Designing a minibinder for a methanol metabolism-related c-type cytochrome

The binder covers a largely helical surface of this cytochrome, where tyrosines and small nonpolar residues lie among acidic side chains and neighbouring loops. All structures here are modelled, and every binding outcome is a prediction from those models rather than a measurement.

Target: MKAAVPLLAFATFFATAALAQDKPNVEAVNTDGVRWFNSDETPTYKIAEDGTIDWPTFSGYRRYHAECHVCHGPDGEGSSYAPALKNSALRMDYYDFYAVVADGRQKVGQAENQVMPAFGANPNVMCYLDDIYTYLRARGTDGVPRGRPAKKEAKSEAYAEAEKSCMGGS

Starting binder, 73 residues: GFLNFAQIVLNYSKNGRSAILLVEKALEKELAEAKTGEEREKLEKYKAAFEKETKAPGPQSHKSILDAILAVN

The binder meets the target through helix 1, helix 2 and the loop between them. Mutations are always in the binder, and each design is compared with the baseline, the best design so far.

1. Problem: F5 in helix 1 rests against target Y95, Y98 and A99, and loop residue K14 against target A162 and C166. What does F5T+K14L do? Solution: It is predicted to bind far worse, and the baseline stays. The binder cannot be placed reliably. Losing a ring from the tyrosine patch may be responsible, but neither mutation is tested alone.

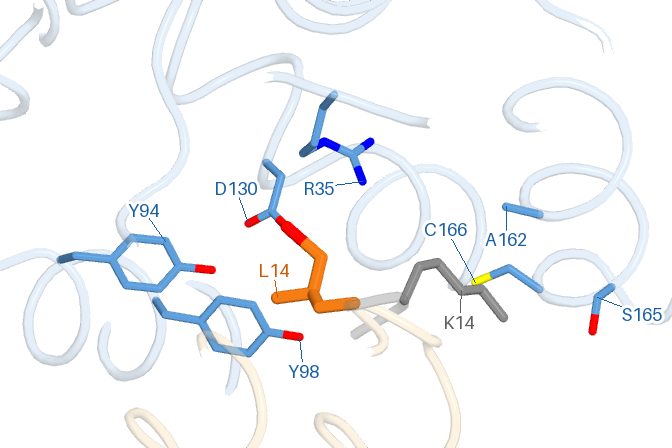
K14L near target D130, A162 and C166, with the old side chain gray, the new one orange and target residues blue. Only one of the repeated predictions is pictured each time, with dashes for its possible hydrogen bonds; the description keeps to bonds found in a majority of the models.

2. Problem: S18 in helix 2 touches target Y94. How does S18V compare? Solution: It is predicted to strengthen binding and becomes the baseline. Valine keeps Y94 and adds target F37, while binder K25 gains a salt bridge to target D93. A small nonpolar side chain probably suits these aromatic neighbours better than a hydroxyl does.

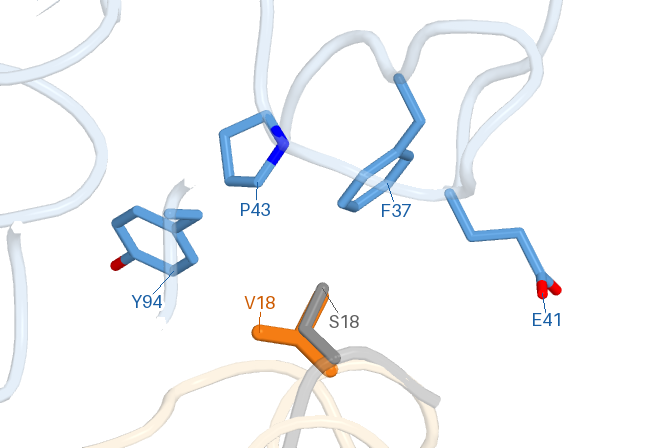
S18V with target F37 and Y94.

3. Problem: In this baseline, K14 hydrogen-bonds to the backbone of target C127, forms a salt bridge with D130 and touches A162 and C166. What follows from K14P? Solution: The design scores about level with the baseline, which stays. Proline only grazes target R35 and D130. Lysine's contacts may be worth less than they look, or a stiffer loop may offset their loss.

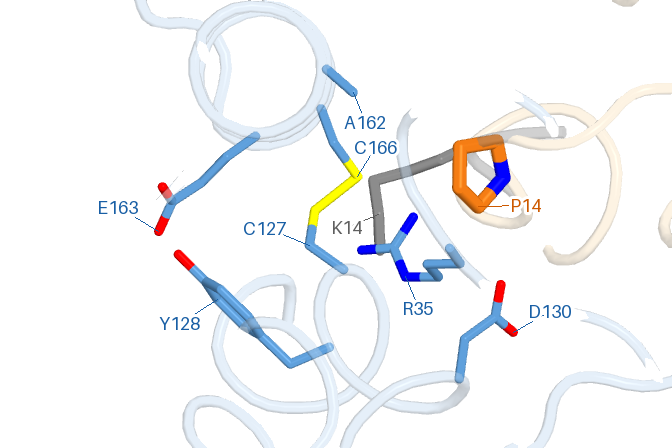
K14P with target R35, C127 and D130.

4. Problem: Loop residue Y12 lies against target P123, M126, C127 and C166, while G16 in helix 2 has no lasting target contact. What about Y12H+G16L? Solution: The pair is predicted to bind better and is carried forward. Histidine keeps all but C166, and leucine stays clear of the target. Binder K14 gains target D131 and Y159, while binder R17 loses its close packing with target E41. The smaller ring may fit better, or replacing flexible glycine may steady the helix; the effects cannot be separated.

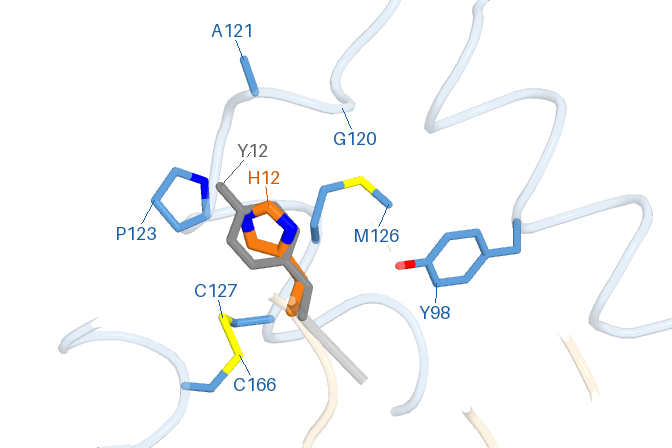
Y12H with target P123, M126, C127 and C166.

5. Problem: V18 sits against target F37 and Y94, and K25, further along helix 2, against Y95. Where does V18F+K25R land? Solution: It scores far below the baseline and is dropped. Phenylalanine leaves both aromatic partners for target P43, and binder L21 loses target E41. Arginine keeps Y95 and pairs with D93. The likelier culprit is a ring too large for valine's place.

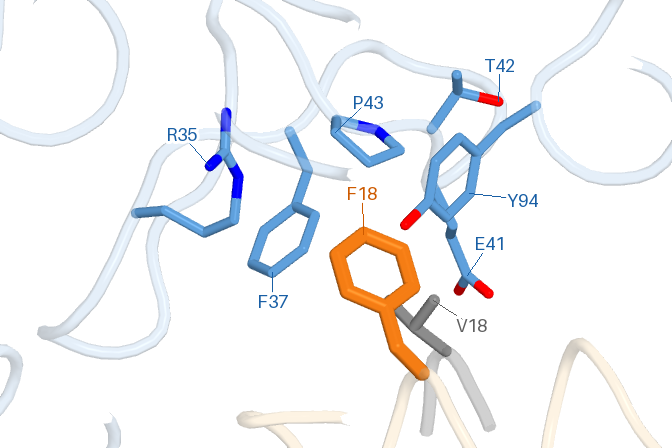
V18F with target F37, P43 and Y94.

6. Problem: A26 in helix 2 touches target Y95, and loop residue S61 has no regular partner on the target. How does A26R+S61T fare? Solution: It is predicted to stabilize the complex and becomes the baseline. Arginine still lies against Y95, now hydrogen-bonds to it, and reaches target D103 for a salt bridge. Binder R17 also settles back against target E41. T61 stays off the interface, so the long, positive side chain is the plausible cause, though it is not tested alone.

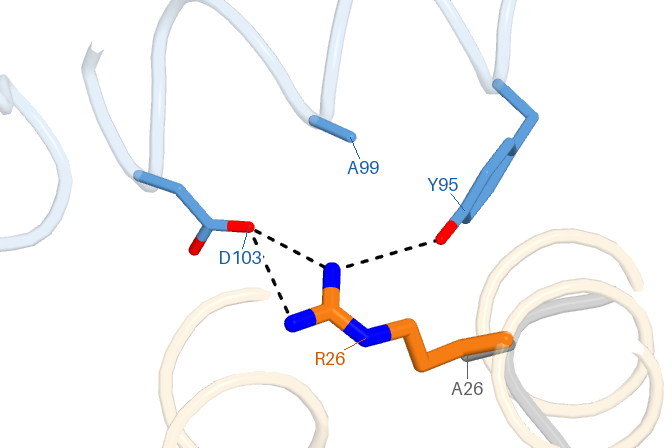
A26R with target Y95, A99 and D103.

7. Problem: R17 in helix 2 forms a salt bridge with target E41, and R26 engages target Y95 and D103. What happens with R17F+R26M? Solution: The design is far inferior by the score, so the baseline holds. F17 touches target F37 and E41, M26 only brushes Y95, and binder K14 sits near the like-charged target R35. Both arginine salt bridges are gone, suggesting that nonpolar contact is a poor substitute beside these acids.

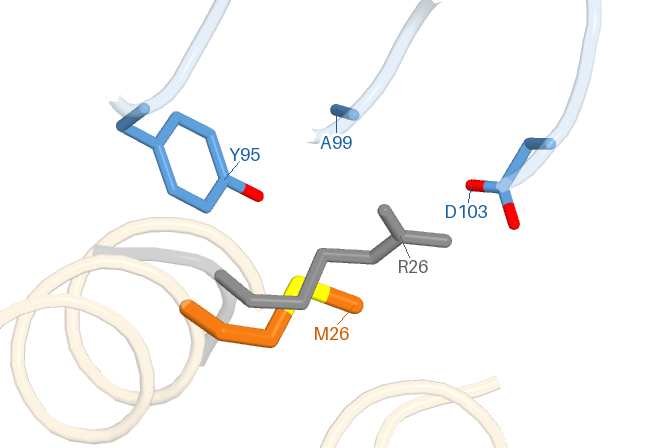
R26M with target Y95 and D103.

8. Problem: L22 in helix 2 nestles against target Y94, Y95 and Y98. What is the effect of L22F? Solution: It is predicted to weaken binding and is not kept. Phenylalanine touches the same tyrosines, but binder K29 loses its salt bridge to target D96, K25 gains one to D93, and K14 nears target R35. The larger, stiffer ring may nudge the helix out of its preferred position.

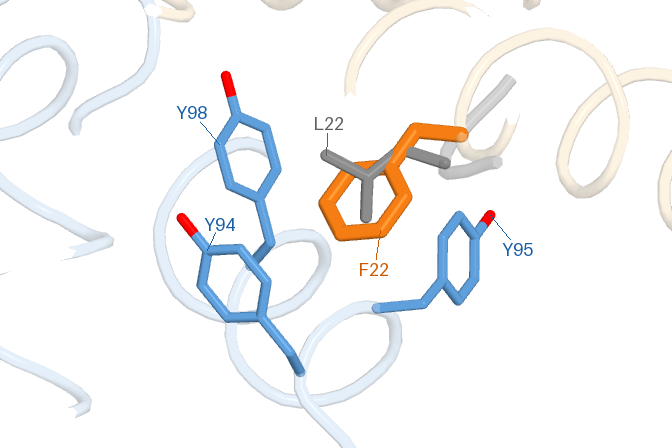
L22F with target Y94, Y95 and Y98.

9. Problem: K14 pairs with target D130 and D131 alongside its C127, A162 and C166 contacts, and L21 in helix 2 touches target E41. How does K14Q+L21F compare? Solution: It scores below the baseline, which stays. Glutamine trades the salt bridges for a hydrogen bond to target R35, and F21 turns to target Y94. Binder N15 and R17 lose packing against target F37 and E41, respectively. Since proline is tolerated at 14, the ring at 21 may matter more than the lost charge.

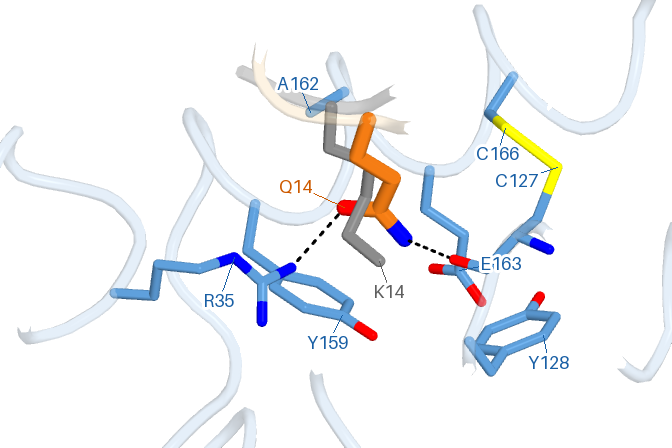
K14Q with target R35, C127, A162 and C166.

10. Problem: Loop residue N15 hydrogen-bonds to target D32 and touches F37, while L21 leans on target E41. What does N15Y+L21K bring? Solution: Predicted binding is far worse, and the pair is discarded. Tyrosine keeps F37 without the hydrogen bond, and lysine lies on target Y95 rather than pairing with E41. Binder F5 loses target Y95, and H12 loses P123 and C127. Such scattered losses suggest that the whole binder shifts.

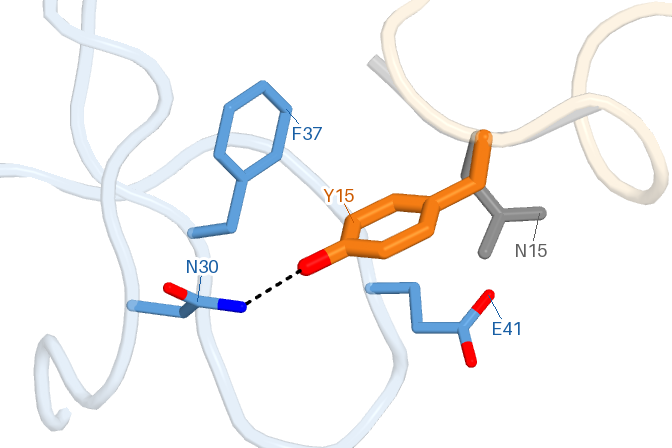
N15Y with target F37 and E41, showing the old binder laid onto the new pose.

11. Problem: N15 and R17 make polar links to target D32 and E41, respectively. What comes of N15F+R17S? Solution: The design is inferior by the score, leaving the baseline in place. F15 moves onto target V34, R35 and A162, S17 only skims F37, and binder K14 adds target Y159 and E163. The new packing apparently fails to repay the lost hydrogen bond and salt bridge.

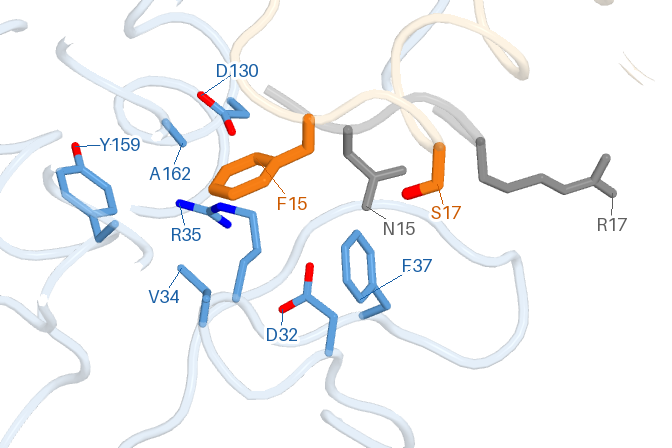
N15F+R17S with target D32, V34, R35, F37 and A162.

12. Problem: V9 in helix 1 touches target Y98, and loop residue S13 just reaches target C166. How does V9W+S13Y do? Solution: It is predicted to destabilize the complex greatly and is set aside. The model finds no dependable arrangement, so new contacts cannot be read. Large rings replacing small side chains may overcrowd the interface.

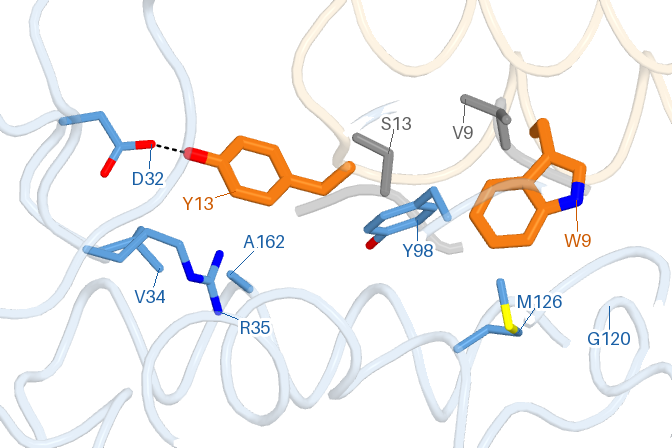
V9W+S13Y with target R35, Y98, M126 and A162.

13. Problem: F5 covers target Y95, Y98 and A99, and R17 pairs with target E41. What is the result of F5V+R17M? Solution: It scores far below the baseline, which stands. The binder's placement is uncertain. As in design 1, a small branched residue may be unable to span the tyrosine patch, though the lost charge at 17 could also contribute.

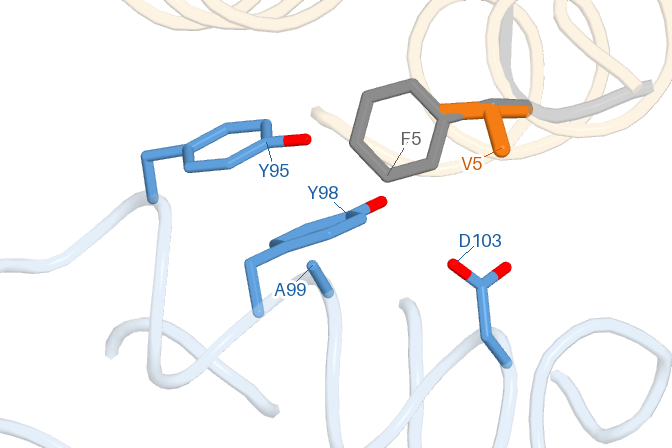
F5V with target Y95, Y98 and A99, showing the variant laid onto the earlier design's pose.

14. Problem: I8 in helix 1 lies against target A102 and G120, and V9 against Y98. What does I8Q+V9E do? Solution: It is predicted to bind far worse and is not adopted. No trustworthy pose emerges. Burying an amide and a carboxylate against this mostly nonpolar surface probably costs them water without supplying new partners.

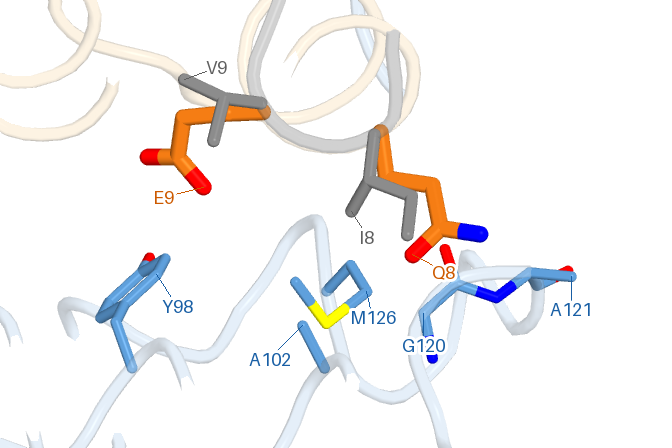
I8Q+V9E with target Y98, A102 and G120.

15. Problem: V9 touches target Y98, and L21 touches target E41. Where does V9A+L21M fall? Solution: Predicted binding is essentially unchanged, and the baseline is retained. Alanine makes only slight contact with Y98, as does methionine with target Y94 and Y95. Binder I8 gains target Y98 and M126, perhaps making up for the smaller neighbour.

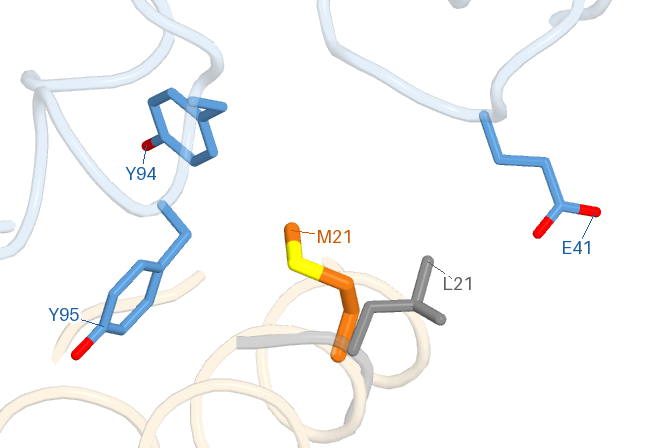
L21M with target E41, Y94 and Y95.

16. Problem: R17 pairs with target E41, and K25 lies along target Y95. What happens with R17W+K25Y? Solution: The design is far inferior by the score and is dropped. Its position on the target is unresolved. Swapping flexible, positive side chains for bulky rings plausibly suits this acid-lined surface poorly, although neither mutation can be singled out.

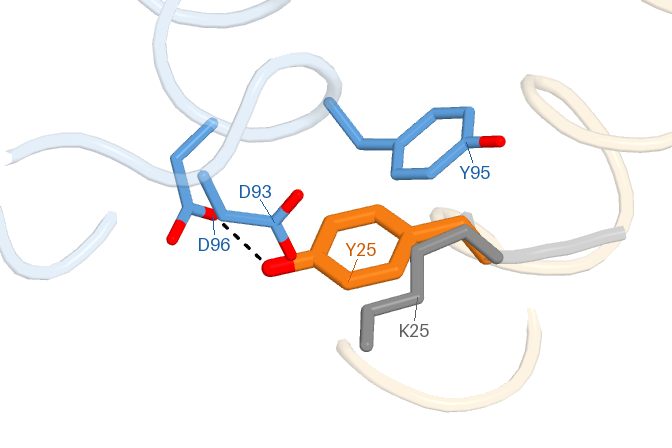
K25Y with target D93, Y95 and D96.

17. Problem: K14 bonds to target C127, D130 and D131 and touches A162 and C166. How does K14R compare? Solution: It scores about the same, so the baseline stays. Arginine retains only A162 and C166. Binder H12 exchanges target P123 and C127 for C166, and K25 pairs with target D93. As with proline, lysine's polar bonds appear dispensable.

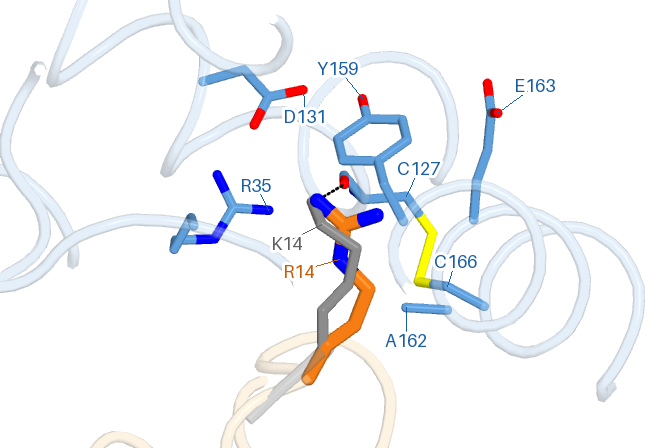
K14R with target C127, D131, A162 and C166.

The best design overall is design 6, carrying Y12H+G16L+S18V+A26R+S61T. It is predicted to bind far better than the starting binder, with a confidently modelled interface.

Final binder: GFLNFAQIVLNHSKNLRVAILLVEKRLEKELAEAKTGEEREKLEKYKAAFEKETKAPGPQTHKSILDAILAVN

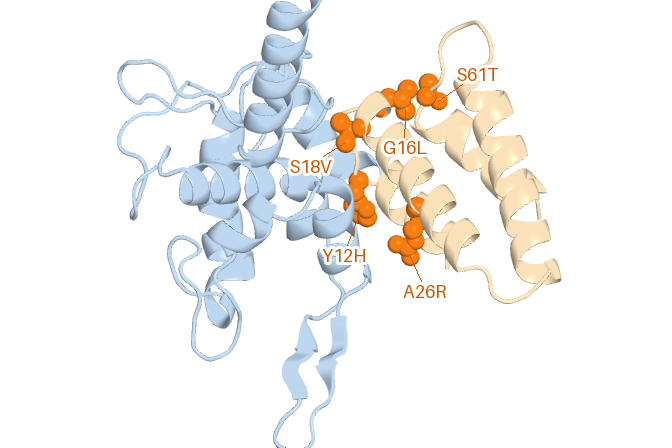
The final complex, with the target pale blue, the binder pale orange and side chains that differ from the start as orange spheres.

The predictions favor a closely fitted nonpolar core: binder F5 across target Y95, Y98 and A99, I8 against A102 and G120, a small residue at 9, valine at 18 between F37 and Y94, and leucine at 22 among the tyrosines. Binder H12 covers target P123, M126 and C127.

Around that core, they favor polar partners for the target's acids: binder N15 for D32, R17 for E41, R26 for D103 and K29 for D96. Position 14 accepts lysine, proline or arginine. The predictions argue against shrinking F5, making 8 and 9 polar, removing the charge at 17 or 26, and adding bulky rings at 9, 15, 18, 21 or 22. Among these warnings, only the one at 22 rests on a mutation tested alone.